The target is a GNAT domain-containing protein from Brevibacterium, a member of a large family of acetyltransferases.

Target sequence: MSISLSRLDPNGADRSGLIEFFTGNDFPFHVRPAPWTADKVVEMIGTGAFCNDDNDSFWIFDDDLGVVGYVRIEDLNDDTPMFDLRLSTEFRGRGLGVACLSAVTDHVFETKDVKRFEGHTRADNIAMRSVFLRAGWSKEAHYRRSWPVAGHTPQDSVAYAILREEWESGVSVDVNWHDFP

Its binding site consists mostly of strands and loops, with aromatic side chains set among charged ones. The starting design is a minibinder of 74 residues.

Starting binder sequence: MKKVTDFEFDKEKKEVKFRYDGRKYVLTFKDNEIYLNGRQIYFAYEDKLKFNKKGPEYVVKRVVKNLRKIESDL

The predicted pose of the binder on its target:
């Protein structure tokens, strides 16, 4: 398994692939009404939402499986970028998550002058939280009832981060939640 | 991109008000606790995020990142 990133060309070679990806997969944890439409993807392409001064998007490619997912790296002009990482439905639950997040993390620290990288998820998104921990990220925030779920009580969400020094050393630094007694 | 507007800082009440994506938000700093629209939120290293330190600046920034509801599906 060798994971690499291939930068999207949303207005060119990757236009059709983007429409197919978003309309052809489910995203149960993302806040979005009914399934994606082609019109919504076309709108995002037209506004430069996938690639601009502050955002960069990639296919996630596995040497054996081909394109397994998508990532959009956000807040590139900020001291702490964020990301939206989506495996295609068929490739979920197959142990690809850690390798994909690690490849995205490597890309960010190798190409951007930032000291930390941050990600958010619903508290009940156990797959994503497990991937954060196994990739060496640490939980840094908890937001109660911050995530709307249609027809249900809002869910909690949590934030994780990895520091450049942790990425360079391969050793996670313990996070103190109650640094006073 | 959606932006934060209508910033108001109230040192006496230890509150920060702002608007994001058409909605109003109030951060309240009470002792060692931080509230977003009346619901407590938690951060590692809470002492460093108090109102009279760098708390308001960092907390608004982190809350806005969370309010974008960016997620992953693995």
């Amino acid at each position: 398994m060798s994971i690499s990133l291939s930068r999207l060309d949303p207005n060119g070679a990757d236009r059709s692939g983007l429409i197919e990806f978003f309309t052809g997969n489910d995203f149960p944890f993302h806040v979005r009404p009914a399934p994606w439409t082609a019109d919504k993807v076309v709108e995002m392409i037209g506004t430069g939402a996938f690639c601009n001064d502050d955002n960069d998007s990639f296919w996630i490619f596995d040497d054996d499986l081909g394109v397994v997912g998508y990532v959009r790296i956000e807040d590139l002009n900020d001291d702490t970028p964020m990301f939206d990482l989506r495996l295609s439905t068929e490739f979920r639950g197959r142990g690809l998550g850690v390798a994909c997040l690690s490849a995205v993390t490597d890309h960010v620290f190798e190409t951007k002058d930032v000291k930390r990288f941050e990600g958010h998820t619903r508290a009940d998104n156990i797959a994503m939280r497990s991937v954060f921990l196994r990739a060496g990220w640490s939980k840094e925030a908890h937001y109660r009832r911050s995530w709307p779920v249609a027809g249900h009580t809002p869910q909690d969400s949590v934030a994780y981060a990895i520091l450049r020094e942790e990425w360079e050393s391969g050793v996670s630094v313990d996070v103190n939640w109650h640094d006073f007694p | 991109m959606k932006k934060v507007t209508d910033f108001e800082f109230d040192k006496e009440k230890k509150e920060v008000k702002f608007r994001y994506d058409g909605r109003k938000y109030v951060l309240t700093f009470k002792d060692n606790e931080i509230y977003l629209n009346g619901r407590q939120i938690y951060f590692a290293y809470e002492d460093k995020l108090k109102f009279n330190k760098k708390g308001p600046e960092y907390v608004v920034k982190r809350v806005v990142k969370n309010l974008r509801k960016i997620e992953s599906d693995l």

All structures and binding effects described here are inferred by computation, and none has been measured.

The binder's fifth strand and the loop after it run along target residues E140 to R145, making backbone hydrogen bonds. Its helix faces target Y143, H120 and an acidic patch that includes D75, D78, D79 and E118. Each design below is made from, and compared with, the best one so far, called the template.

## Design 1: position 43

Substituting F to N at position 43 makes computed binding go down. In the template, this strand residue rests its ring against target A141 and Y143. With asparagine, the complex cannot be modelled reliably. A small amide is probably a poor replacement for a broad nonpolar surface.

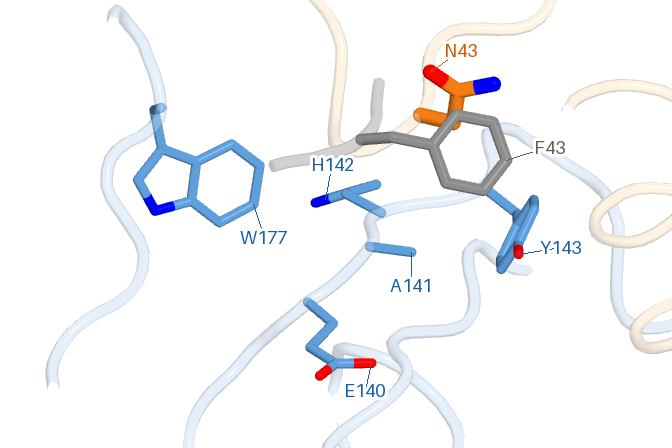
F to N at position 43 near target A141 and Y143, with the old side chain in gray, the new one in orange and target residues in blue. The close-ups each come from a single predicted structure, whose polar contacts are dashed; only those that persist from model to model count as bonds in the text.

## Design 2: position 65

With K to H at position 65, the design ranks worse. The helix lysine forms salt bridges with target D75 and D78, hydrogen bonds to the T80 backbone and lies against M82. The variant's placement is uncertain, but histidine is shorter and mostly uncharged, so it likely cannot serve this acidic patch.

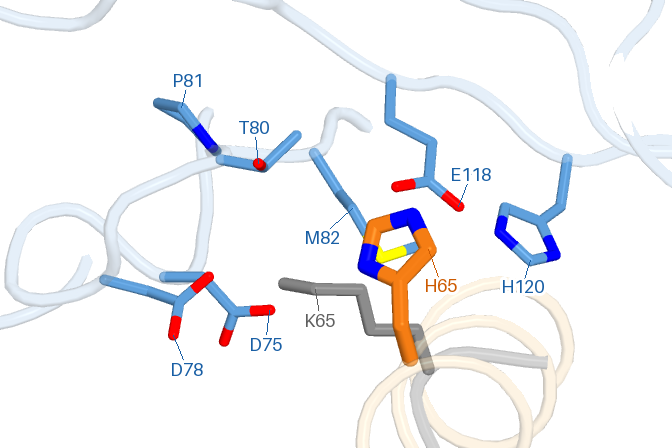
K to H at position 65, laid onto the template's pose, with target D75, D78, T80 and M82.

## Design 3: position 43

Changing F to T at position 43 gives what is expected to be a weaker binder. No dependable arrangement of the complex emerges. Threonine generally suits strands, but like asparagine it is small and polar, and presumably leaves target A141 and Y143 poorly covered.

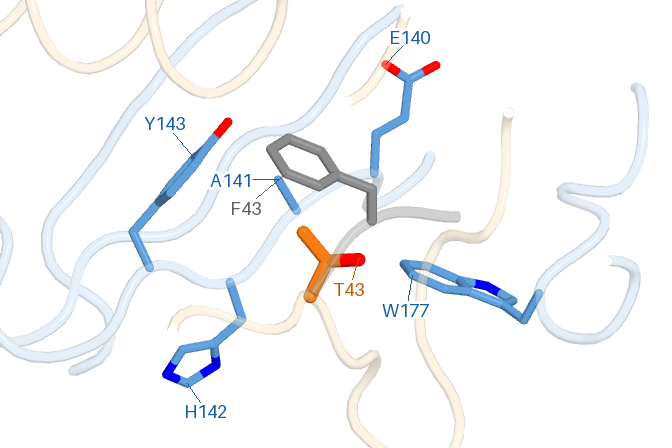
F to T at position 43, beside target A141 and Y143.

## Design 4: position 62

For R to Q at position 62, computed binding goes down. This helix arginine makes a salt bridge with target E118 and a hydrogen bond involving the backbone at Y143, while sitting close to the positive R116. Glutamine would remove that repulsion, yet its binding mode is unresolved. The salt bridge may be worth more than the repulsion costs.

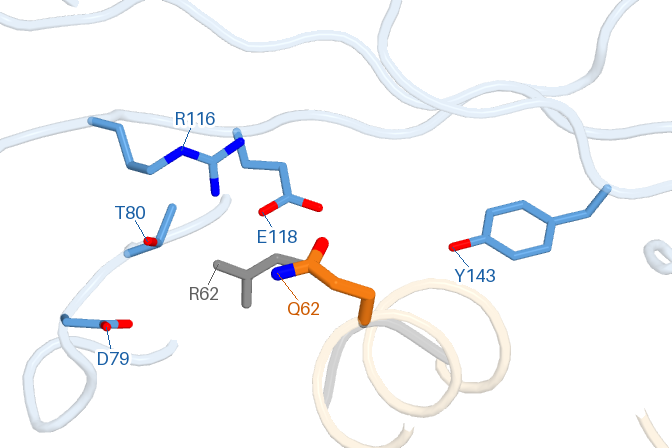
R to Q at position 62, with target R116, E118 and Y143.

## Design 5: position 72

The substitution S to T at position 72 ranks worse. The serine, late in the helix, has no persistent target contact, and the variant cannot be placed with confidence, so contacts do not explain the result. Threonine's branched side chain is less favorable in helices, which is one possible cause.

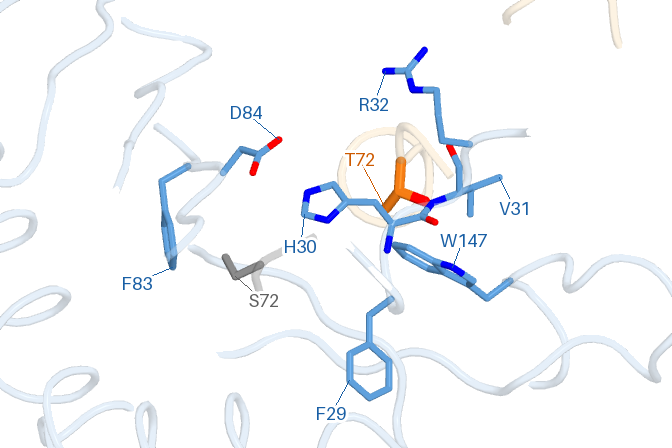
S to T at position 72, laid onto the template's pose, near target H30, V31 and R32.

## Design 6: position 47

With D to W at position 47, computed binding goes up sharply. Neither residue keeps a lasting hold on the target from this loop position. The new contacts lie elsewhere: binder S72 hydrogen bonds to target E74, and binder L74 gains a backbone hydrogen bond with target K40.

Removing a negative charge near the target's acidic tail may help, or tryptophan may alter how the loop sits, but the contacts establish neither explanation. This design becomes the template.

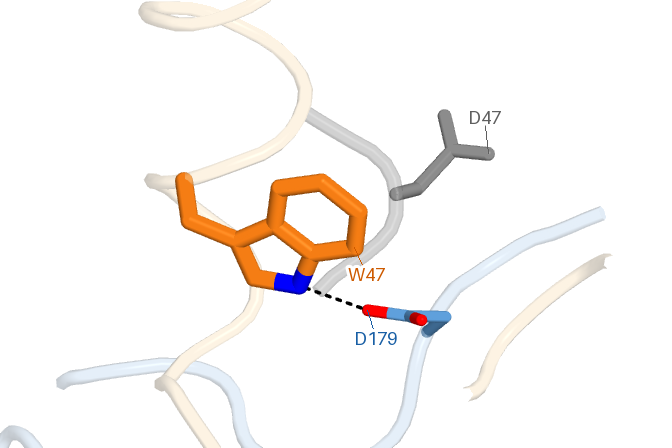
D to W at position 47, with the old binder laid onto the new pose and target D179 drawn.

## Design 7: position 41

Going from I to V at position 41 is expected to give a much weaker binder. The strand isoleucine presses against target Y143, whereas the valine variant has no trustworthy pose. Valine is only one carbon smaller, which suggests that this contact depends on the full reach of the side chain.

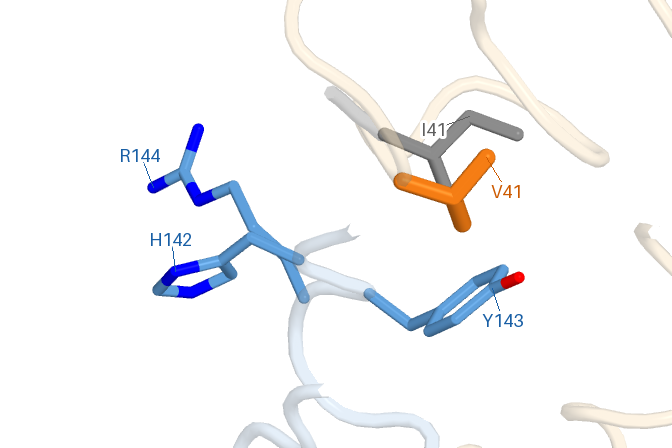
V replacing I at position 41, laid onto the template's pose, with target H142, Y143 and R144.

## Design 8: position 40

The design with Q to E at position 40 ranks far worse. In the template, this strand glutamine only grazes target R144. Glutamate might seem a natural partner for that arginine, but no reliable complex is predicted. The sparse contact does not account for the loss, although extra negative charge could be unwelcome on a target that is acidic overall.

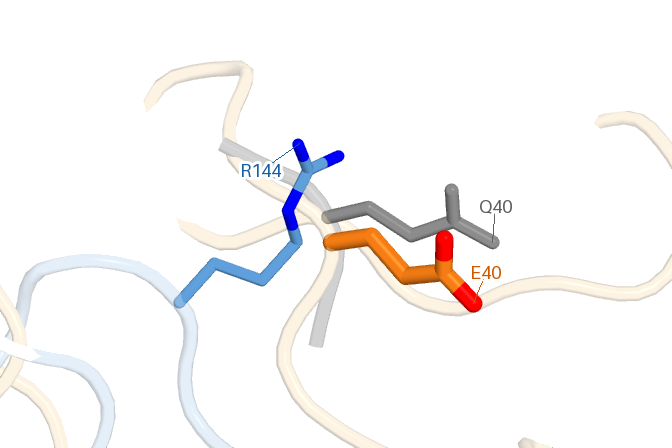
Q to E at position 40, laid onto the template's pose, beside target R144.

## Design 9: position 62

Computed binding goes down steeply with R to E at position 62. The variant's docking is uncertain. Reversing the charge could attract target R116, but it would also turn the salt bridge with E118 into a repulsion. As with glutamine, losing that pairing seems to matter more.

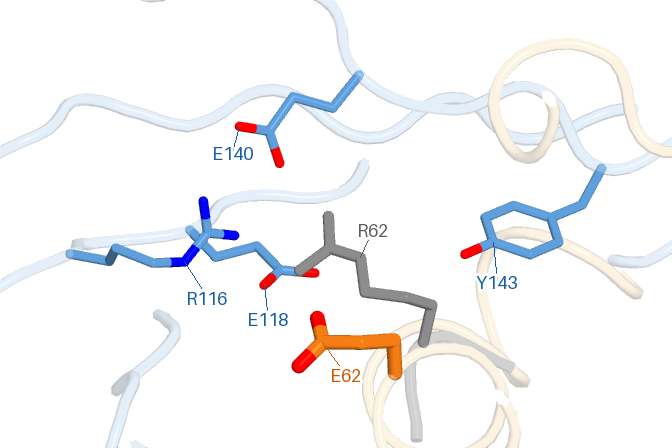
R to E at position 62, laid onto the template's pose, among target R116, E118, E140 and Y143.

## Design 10: position 74

Substituting L to Q at position 74 yields what is expected to be a stronger binder. This is the binder's last residue, and it makes backbone hydrogen bonds with target R32 and K40 both before and after the change. The contacts therefore offer no clear reason, though a polar side chain may suit a chain end near charged residues. Binder Q74 joins W47 in the template.

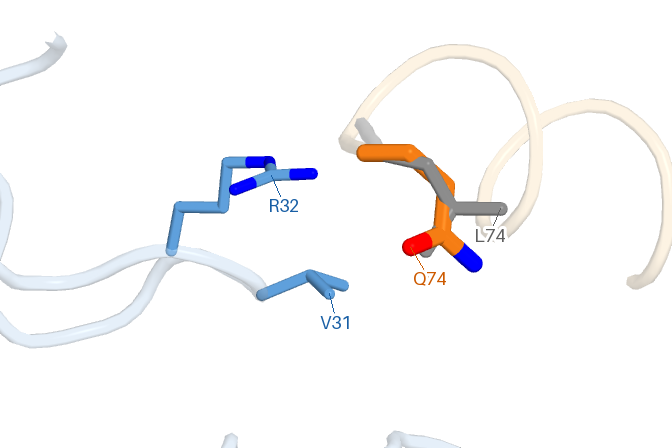
L to Q at position 74, next to target V31 and R32.

## Design 11: position 62

With R to P at position 62, the design ranks far worse. No convincing pose is found. Proline cannot reproduce the salt bridge to target E118, and it lacks the backbone NH that a helix needs. It may thus distort the helix as well as remove the charge.

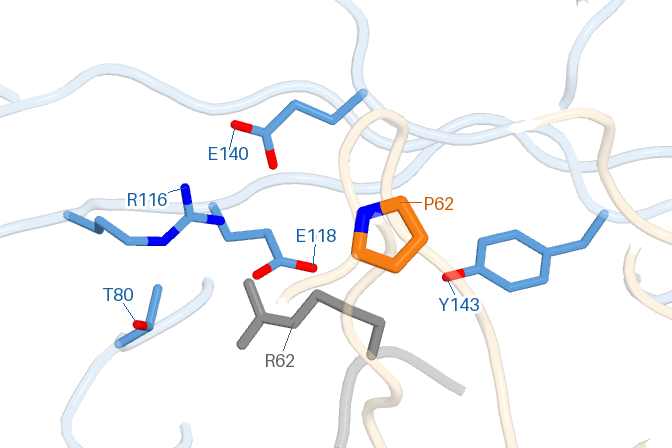
R to P at position 62, laid onto the template's pose, with target R116, E118 and Y143.

## Design 12: position 66

Changing N to L at position 66 makes computed binding go down. The helix asparagine sits against target H120 and Y143 and hydrogen bonds to H120 and S157. Leucine keeps the packing but cannot form those bonds. Elsewhere, binder Q74 gains contact with target V31, while binder D73 loses contact with target W147. The lost hydrogen bonds are the likeliest cause, suggesting that filling this space is not enough.

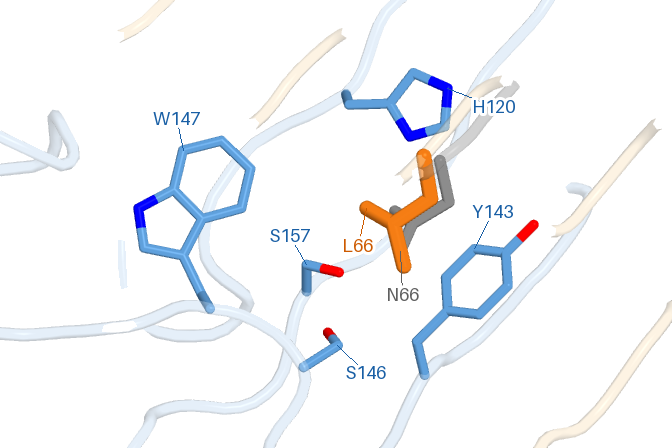
N to L at position 66, with target H120, Y143 and S157.

## Design 13: position 43

The substitution F to M at position 43 ranks about the same as the template. Where phenylalanine lies against target A141 and Y143, methionine only brushes E140, A141 and W177. Set beside asparagine and threonine, which were tried on an earlier template, this suggests that nonpolar bulk matters more than the ring itself. The template keeps F43.

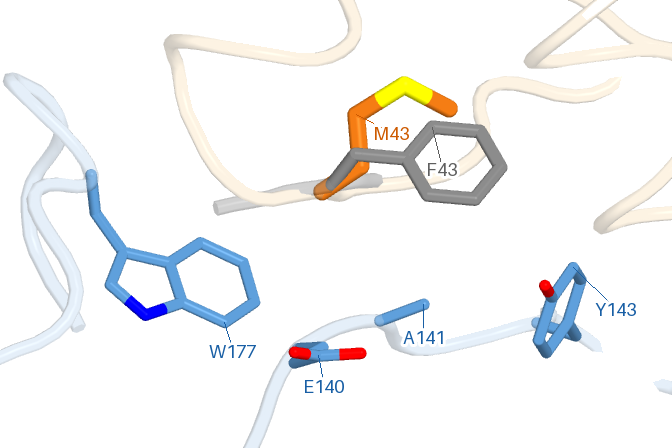
F to M at position 43, among target E140, A141, Y143 and W177.

## Design 14: positions 39 and 44

Combining R to N at position 39 with A to V at position 44 makes computed binding go up. On the strand, binder R39 lies against target R145 and hydrogen bonds to its backbone, whereas N39 contacts R144. In the loop, V44 keeps alanine's backbone hydrogen bond with target E140 and its contacts with E140, V175 and W177.

Nearby, binder Q40 gains a backbone-to-backbone hydrogen bond with target R144, and binder W47 now touches and hydrogen bonds to target D179. Binder Y45 loses its packing and backbone bond with target N176.

Asparagine may ease repulsion from the target's arginines, and valine may fill its space more snugly. Neither is tested alone, so the credit cannot be divided. Both enter the template.

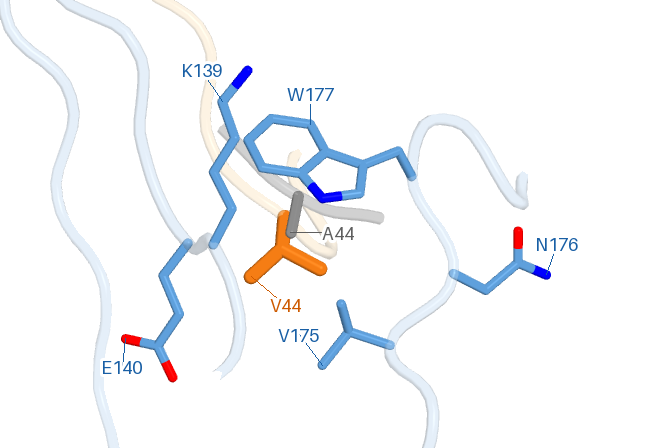
A to V at position 44, with target E140, V175, N176 and W177.

## Design 15: position 46

With E to Q at position 46, the design ranks better. The loop glutamate hydrogen bonds to target H178, while glutamine has no consistent partner. Losing a bond does not explain a gain, but removing a negative charge near the target's acidic tail could. Q46 is carried forward.

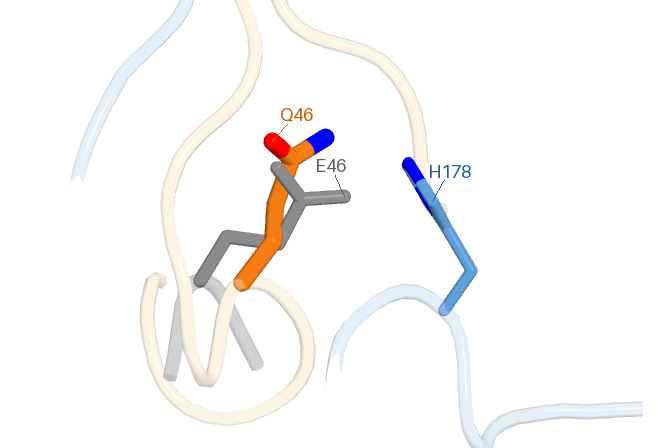
E to Q at position 46, beside target H178.

## What the target wants

Design 15 is the best overall. It carries N39, V44, Q46, W47 and Q74, ranks far better than the start, and has a confidently predicted interface.

Final binder sequence: MKKVTDFEFDKEKKEVKFRYDGRKYVLTFKDNEIYLNGNQIYFVYQWKLKFNKKGPEYVVKRVVKNLRKIESDQ

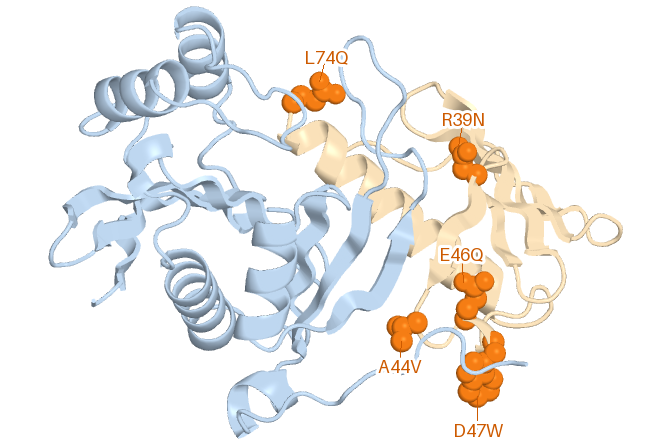
The whole final complex, with the target in pale blue, the binder in pale orange and side chains that differ from the start as orange spheres.

The predictions favor a binder strand that pairs with the target backbone, using binder positions 40, 42 and 44 to meet target R144, H142 and E140. Around target Y143 and A141, they favor isoleucine at binder position 41 and a large nonpolar residue, phenylalanine or methionine, at 43.

On the helix, they favor long, positive side chains: binder R62 for target E118 and E140, and binder K65 for target D75 and D78. Position 66 appears to need hydrogen bonds to target H120 and S157, as asparagine provides. At the edges, the preferred choices are glutamine at binder positions 46 and 74, tryptophan at 47, and N39 together with V44.

The predictions argue against acidic residues at binder positions 40, 46, 47 and 62, small polar residues at 43, leucine at 66, and losing the positive charge at 62 or 65. Even conservative substitutions, such as valine at 41 or threonine at 72, can lower computed binding.